# Fitting a minibinder to a surface of rings and charges

How does a small helical protein cover exposed aromatic rings when charges of both signs lie beside them? That was the problem posed by this target, a Planctomycetota protein containing a methylated-DNA-[protein]-cysteine S-methyltransferase DNA binding domain. Its site combined tryptophans, alanines and a histidine with acidic and basic side chains.

Target sequence: MASTRAAEVAEVLWELKRAGKVATYTAIARRAGFSAGANGRAMKACLKTIRRDWPHLQWWRAISDDKTVKAGGEQEGHLKEIGIEPSGDPQDGRASLIVEDEAVMNWEAAEETEAAELG

Starting 90-residue binder: SRFLSRERFERDFRLFERYLPIYHRRSVRYGFLREGDLRRFSREEVRRFFRRMARRNPEELLRDGGEVAVRDIAFAFLLLVRRAREAAEQ

This is the structural model for those sequences.
């Protein structure tokens, strides 16, 4: 169950990389056909598997629904490199992200582009 | 030029061929693909796919010696295989 979901999440992460976008846990889970679970528990389990088994995929493009990251952590660094900056001071060790609409995945446009690339 | 040399293409394709069965095995373990799904594709078909992907974005293959890009192309091939099987079963 978690392993099968991890493969579906891996496909979604591949789509995010090709588009240069990010997406929330809820949006990724919906795309992959499941629920992210309480506090994103199911999605976090999938991401752990992905970091182990598909380390070339950009796991950090999956962001928590509250759009926060561990302050000073690895994910924050990756997001900064693509222009997604934290805002304000961290609270409880977490930094809030400024996520522009342009940075968020649009699956309708991406599906058309992906089909052309894979076809 | 932005195209790979013949020698670099062959090196990258050999590396791709090493990753493809690894990723296929993981995909089978996770229920994403079936064990026989790769056997329906000849080496020539797989090489043609790799060449097409390499031509679309050779800069990714030139970056960091190609390790990330080669693995990404291997994953992309397995997505194609899965989607073709799902389409046939519909």
């Amino acid at each position: 169950m978690a392993s099968t979901r991890a493969a579906e999440v891996a496909e979604v992460l591949w789509e995010l990389k090709r588009a240069g976008k990010v997406a929330t846990y809820t949006a990724i889970a919906r795309r992959a056909g499941f629920s992210a679970g309480a506090n994103g528990r199911a999605m976090k389990a999938c991401l752990k598997t992905i970091r182990r088994d598909w380390p070339h995929l950009q796991w950090w493009r999956a962001i928590s629904d509250d759009k926060t990251v561990k302050a000073g952590g690895e994910q924050e660094g990756h997001l900064k490199e693509i222009g997604i900056e934290p805002s304000g001071d961290p609270q409880d060790g977490r930094a809030s992200l400024i996520v522009e609409d342009e940075a968020v995945m649009n699956w309708e446009a991406a599906e058309e582009t992906e089909a052309a690339e894979l076809g | 030029s932005r195209f790979l040399s013949r020698e670099r293409f062959e090196r990258d394709f050999r590396l791709f061929e090493r990753y493809l069965p690894i990723y296929h095995r993981r995909s089978v373990r996770y229920g994403f693909l079936r064990e026989g799904d790769l056997r329906r594709f000849s080496r020539e078909e797989v090489r043609r796919f790799f060449r097409r992907m390499a031509r679309r974005n050779p800069e990714e293959l030139l970056r960091d010696g190609g390790e990330v890009a080669v693995r990404d192309i291997a994953f992309a091939f397995l997505l194609l295989v899965r989607r073709a099987r799902e389409a046939a079963e519909q």

All structures and outcomes here were computed, not measured. Each round made replacements in the baseline, meaning the best binder so far, which changed only when a variant beat it.

## 1. D72K

Binder Asp72, on helix 4, formed a salt bridge with target Lys17, hydrogen-bonded to Trp14 and lay against His56. Of the baseline and the D72K variant, the better predicted binder was the baseline. The variant had no reliable placement on the target, probably because an attraction to Lys17 had become a repulsion.

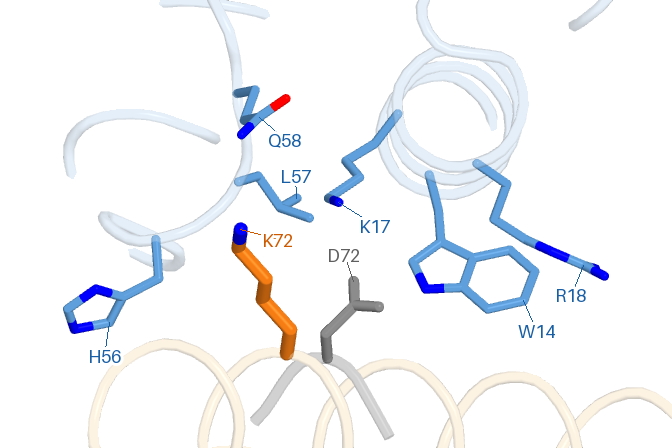
D72K near target Trp14, Lys17 and His56, with the old side chain gray, the new one orange and target residues blue. Dashes in these pictures mark polar contacts in a single prediction; only those that persist from model to model count as bonds in the text.

## 2. F32Y/F75Y/L80S

The binder's loop residue Phe32 touched target Ala7. On helix 4, Phe75 nestled among target Ala10, Glu11, Trp14, Trp54, His56 and Leu57, while Leu80 met Leu118. The predicted binding verdict was steady, so the baseline stayed.

Tyr32 added hydrogen bonds to target Glu11 and the Ala7 backbone. Tyr75 kept the aromatic neighbors and bonded to the Glu11 backbone, while Ser80 only grazed Leu118. New polar contacts may have offset lost packing.

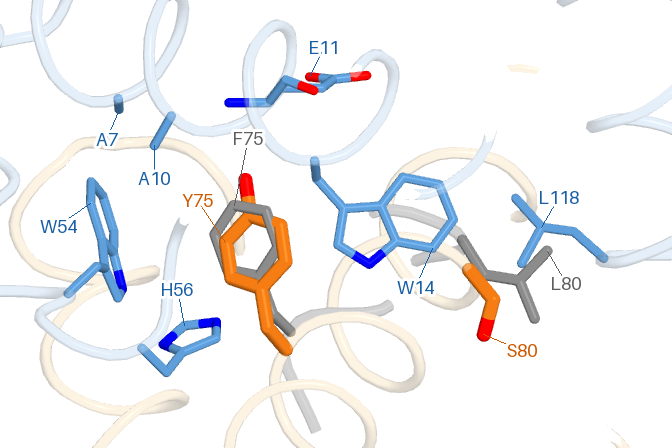
F75Y and L80S with target Glu11, Trp14, Trp54, His56 and Leu118.

## 3. Y23I/E60D/R83D

Binder Tyr23, on helix 1, rested against target Trp54 and His56, hydrogen-bonding to the latter. Glu60, on helix 3, paired with target Lys17, and Arg83, on helix 4, with Glu11, Glu15 and Glu114. What these replacements did was reduce predicted binding. No dependable pose emerged. Losing a ring or putting an acid beside three glutamates could each have contributed.

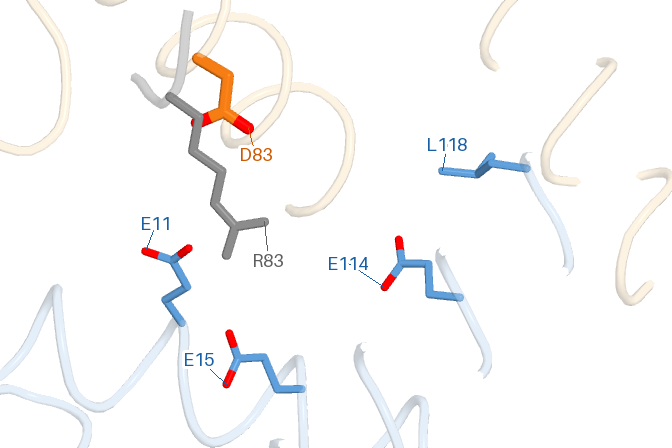
R83D beside target Glu11, Glu15 and Glu114.

## 4. Y23H/R52P/R82M

Besides Tyr23, this round changed binder Arg52, which hydrogen-bonded from helix 2 to the target's Leu118 backbone, and Arg82, which paired from helix 4 with target Glu8 and Glu11. The combination appeared detrimental to modelled binding, and its placement was uncertain. Proline can disrupt a helix and methionine cannot form salt bridges, but neither effect was isolated.

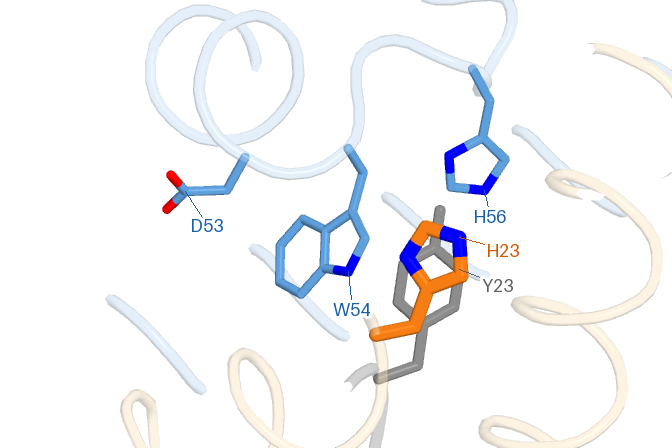
Y23H near target Asp53, Trp54 and His56.

## 5. R71Q

Binder Arg71, on helix 4, leaned on target His56. R71Q tended to leave predicted binding alone and was not kept. Glutamine made the same contact, suggesting that it did not require a positive charge.

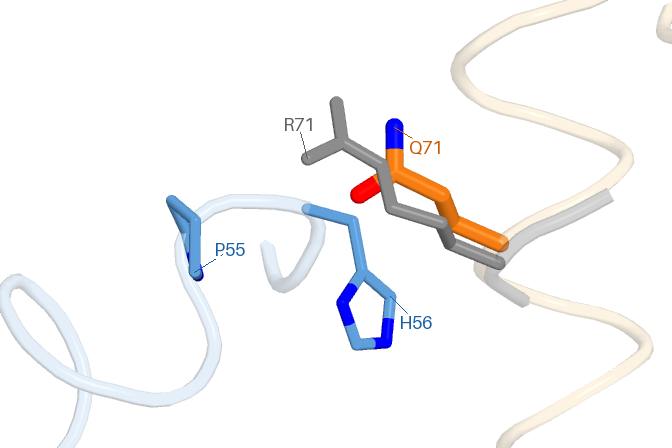
R71Q beside target Pro55 and His56.

## 6. R26E/R52E/L79E

Binder Arg26, on helix 1, lay against target Asp53 and hydrogen-bonded to its backbone. Arg52 held the target's Leu118 backbone, and Leu79, on helix 4, covered Glu11 and Trp14. Between variant and baseline, the prediction favored the baseline. The variant found no convincing pose, plausibly because new acids faced target Asp53 and Glu11.

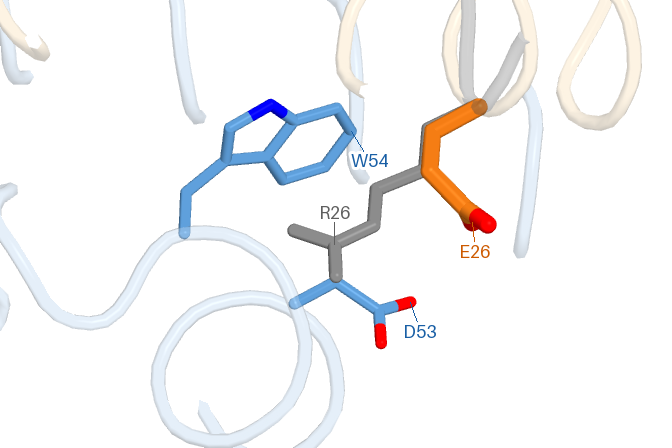
R26E near target Asp53 and Trp54, with the variant overlaid on the earlier design's pose.

## 7. Y23K/E60Q/L80V

These replacements changed the binder's Tyr23 ring against target Trp54 and His56, its Glu60 partner for Lys17, and its Leu80 contact with Leu118. The computed verdict was that binding worsened, with no trustworthy pose. Every variant lacking Tyr23 had now fared worse, hinting that the ring mattered, though it was never replaced alone.

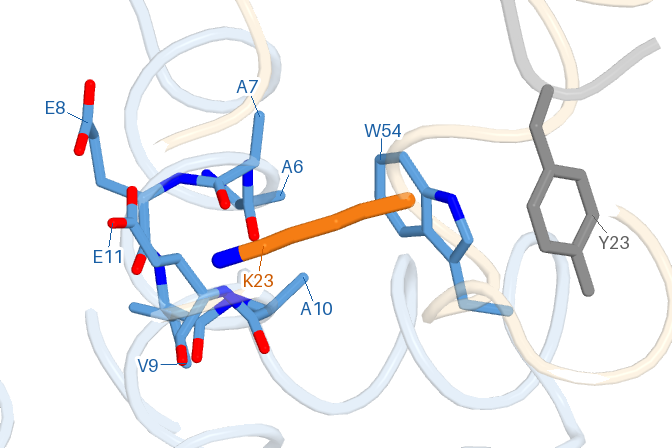
Y23K with target Ala7, Ala10, Glu11 and Trp54, the variant superimposed on the earlier design's pose.

## 8. R56E

Binder Arg56, on helix 2, touched target Glu117 and hydrogen-bonded to the Ala116 and Glu117 backbones. R56E left predicted binding about as it was, and the baseline stood.

Glu56 paired with target Arg18 instead. Elsewhere, binder Asp72 lost its hydrogen bond to Trp14, and Arg83 its bridge to Glu114. The gain and losses may have canceled.

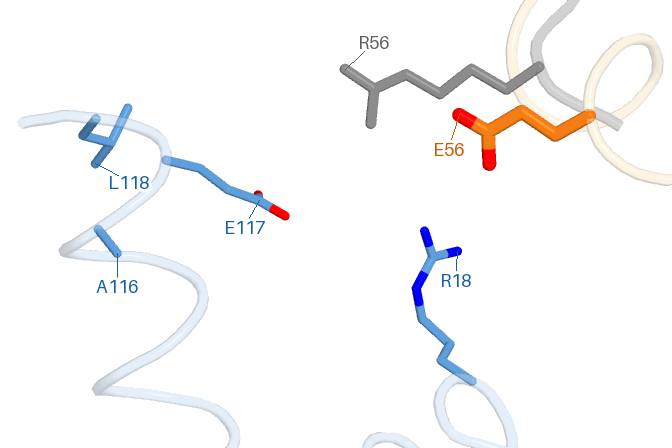
R56E among target Arg18, Ala116, Glu117 and Leu118.

## 9. F75M

Binder Phe75 filled the hollow lined by target Ala10, Trp14, Trp54 and Leu57. F75M appeared harmful to predicted binding, leaving no reliable pose. Methionine is hydrophobic but flexible, so the hollow probably preferred a flat ring, consistent with the earlier tolerance of tyrosine.

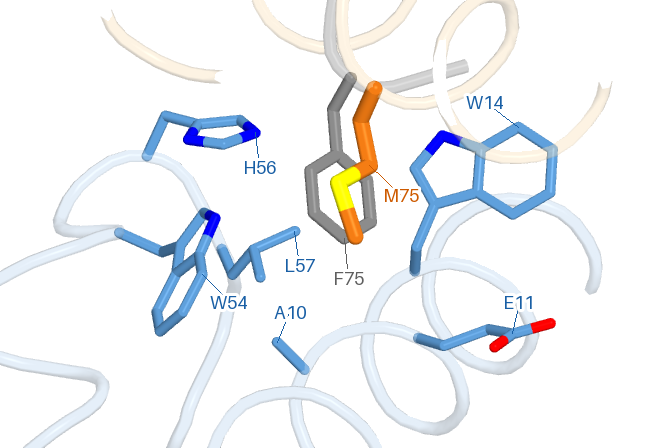
F75M amid target Ala10, Trp14, Trp54 and Leu57.

## 10. R52S/R71H/A76E

Binder Arg52 bonded to the target's Leu118 backbone, Arg71 touched His56, and Ala76, on helix 4, sat against Trp14. This set tended to worsen computed binding and could not be placed with confidence. A larger, charged side chain against Trp14 was one possible cause among the three.

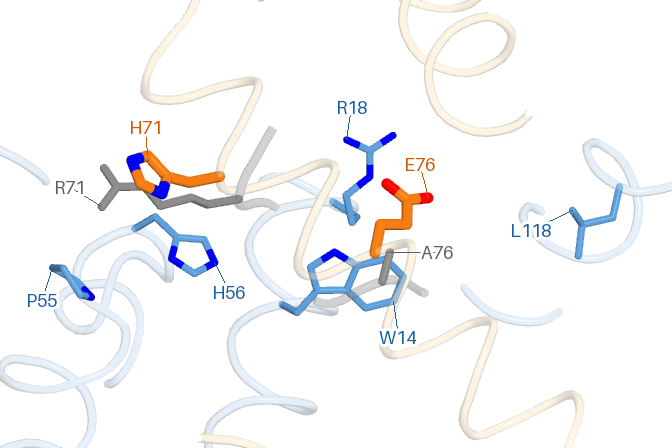
A76E and R71H near target Trp14, Pro55 and His56.

## 11. R71M/E86R

Binder Arg71 lay on target His56, while Glu86, late in helix 4, had no consistent partner. Of the two designs, the better predicted binder was the variant, which became the baseline.

Met71 kept the His56 contact, Arg86 still lacked a steady partner, and binder Phe32 gained contact with target Glu11. These contacts explained little. Methionine may have suited the histidine ring, or arginine the nearby acidic surface.

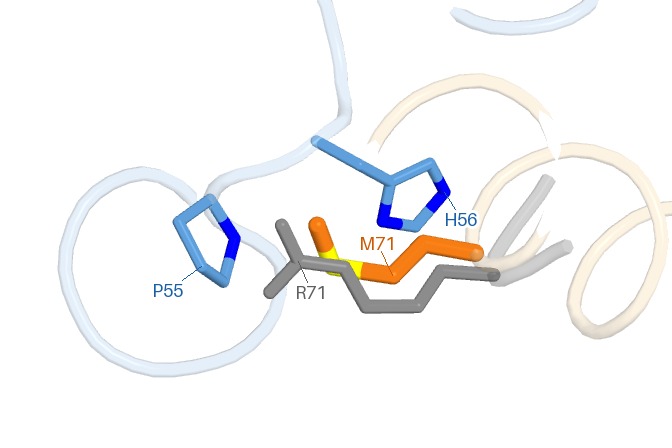
R71M next to target Pro55 and His56.

## 12. M71T/F75W

Binder Met71 touched target His56, and Phe75 occupied the hollow between Trp14 and Trp54. The predicted verdict was much worse binding, without a credible pose. Tryptophan may have been too bulky where phenylalanine and tyrosine fitted, though the short, branched threonine could also have contributed.

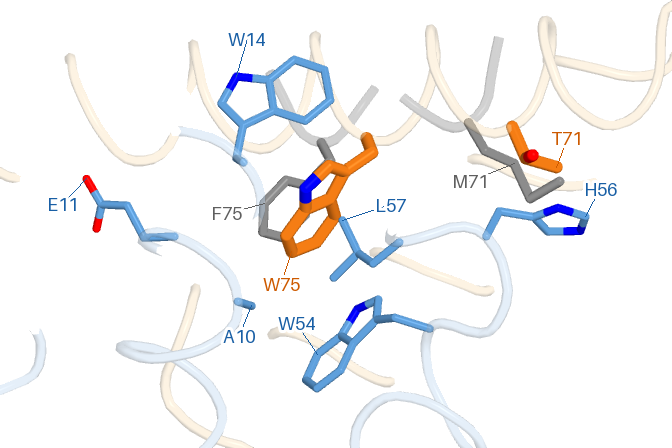
F75W and M71T with target Trp14, Trp54, His56 and Leu57.

## 13. D12L/V68E/A74L

Binder Val68, on helix 4, only brushed target His56. Neither Asp12 on helix 1 nor Ala74 on helix 4 had a steady target contact. Together, the replacements boosted predicted binding, and all were carried forward.

Glu68 grazed target Gln58, and neither leucine made a lasting contact. Binder Asp72 gained packing against target Trp14, and Arg86 paired with Glu8. The Tyr23 hydrogen bond to His56, the Phe32 contact with Glu11 and the Glu60 bridge to Lys17 disappeared. The benefit may have been indirect, through the binder's own packing.

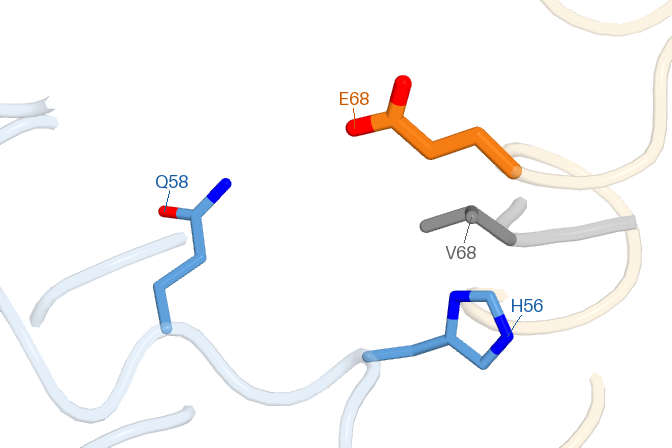
V68E near target His56 and Gln58.

## 14. R29M/F32I/R86Q

Binder Arg29, on helix 1, paired with target Asp53 while lying near the like-charged Arg52. Phe32 covered target Ala7 and Ala10, and Arg86 paired with Glu8. The set appeared strongly detrimental to predicted binding and gave no dependable pose. Removing two salt bridges and a ring at once probably cost too much.

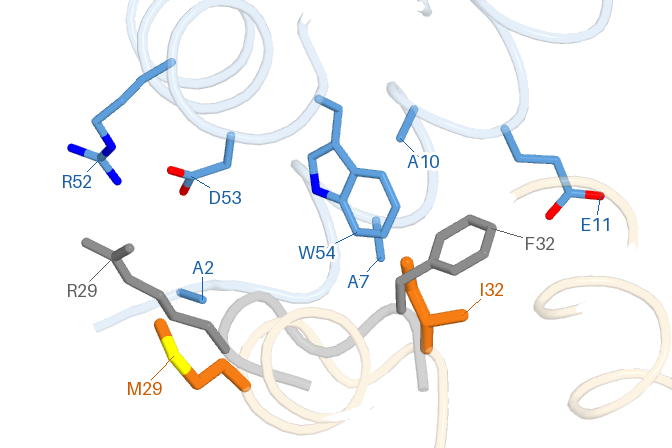
F32I and R29M near target Ala7, Ala10, Arg52 and Asp53.

## 15. R83I

Binder Arg83 formed salt bridges with target Glu11, Glu15 and Glu114. R83I tended to improve predicted binding and joined the baseline.

Ile83 had no steady target contact. Binder Met71 gained packing on target Trp54, and Arg82 on Glu11, while Ala76 left Trp14 and Arg86 lost Glu8. The old bridges were apparently dispensable, and removing them perhaps let helix 4 settle differently. Any harm from aspartate here in round 3 would therefore more likely have reflected repulsion.

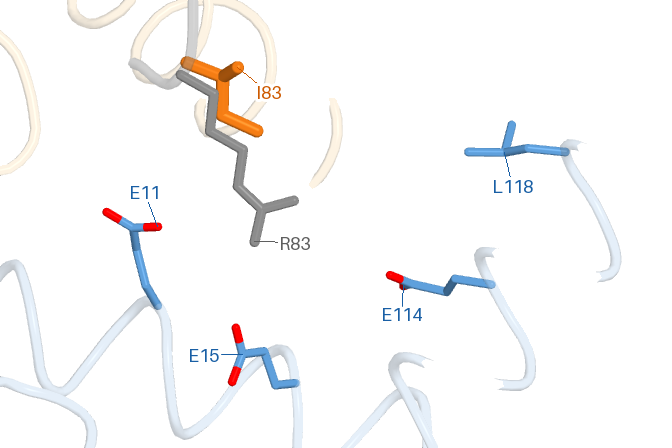
R83I near target Glu11, Glu15 and Glu114.

## 16. E67D/M71Q/F75M

On helix 4, binder Glu67 skimmed target His56, Met71 touched Trp54 and His56, and Phe75 contacted Ala10, Trp14, Trp54 and Leu57. Here the baseline was by far the better predicted binder, and the variant had no secure placement. F75M was the likeliest cause, having hurt alone, although glutamine may also have weakened the newer Trp54 contact.

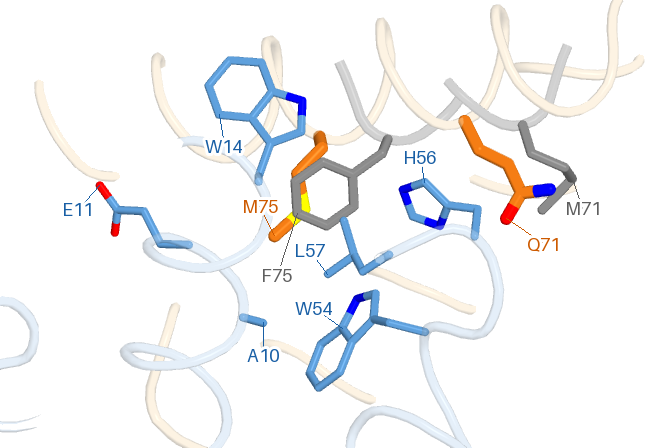
F75M and M71Q among target Trp14, Trp54, His56 and Leu57.

## What this target wants from a binder

The best design came from round 15 and carried D12L/V68E/R71M/A74L/R83I/E86R. It had a confidently modelled interface and far better predicted binding than the start.

Final sequence: SRFLSRERFERLFRLFERYLPIYHRRSVRYGFLREGDLRRFSREEVRRFFRRMARRNPEELLRDGGEEAVMDILFAFLLLVRIARRAAEQ

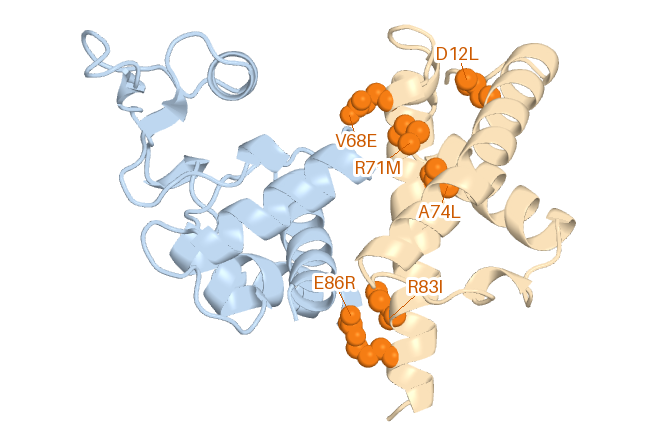
The final complex, with the target pale blue, the binder pale orange and side chains differing from the start as orange spheres.

The predictions favored a hydrophobic center built around binder Phe75, between target Trp14 and Trp54. In the final model, binder Tyr23, Met71, Leu74 and Leu78 also covered Trp54, and Leu79 covered Trp14. Binder Tyr30 and Phe32 lay over the target's exposed alanines.

Around that center, the favored design matched charges. Binder Asp72 and Glu68 paired with target Lys17, Arg82 with Glu8 and Glu11, and Arg86 with Glu11, while Arg26 and Arg29 engaged Asp53. More salt bridges were not always better, since binder position 83 was predicted to do better with isoleucine than arginine.

The clearest things to avoid, by these predictions, were lysine at binder position 72 and methionine at 75. Tryptophan at 75, losing Tyr23, and acids facing the target's acids or crowding Trp14 also looked unfavorable, but were tested only alongside other replacements.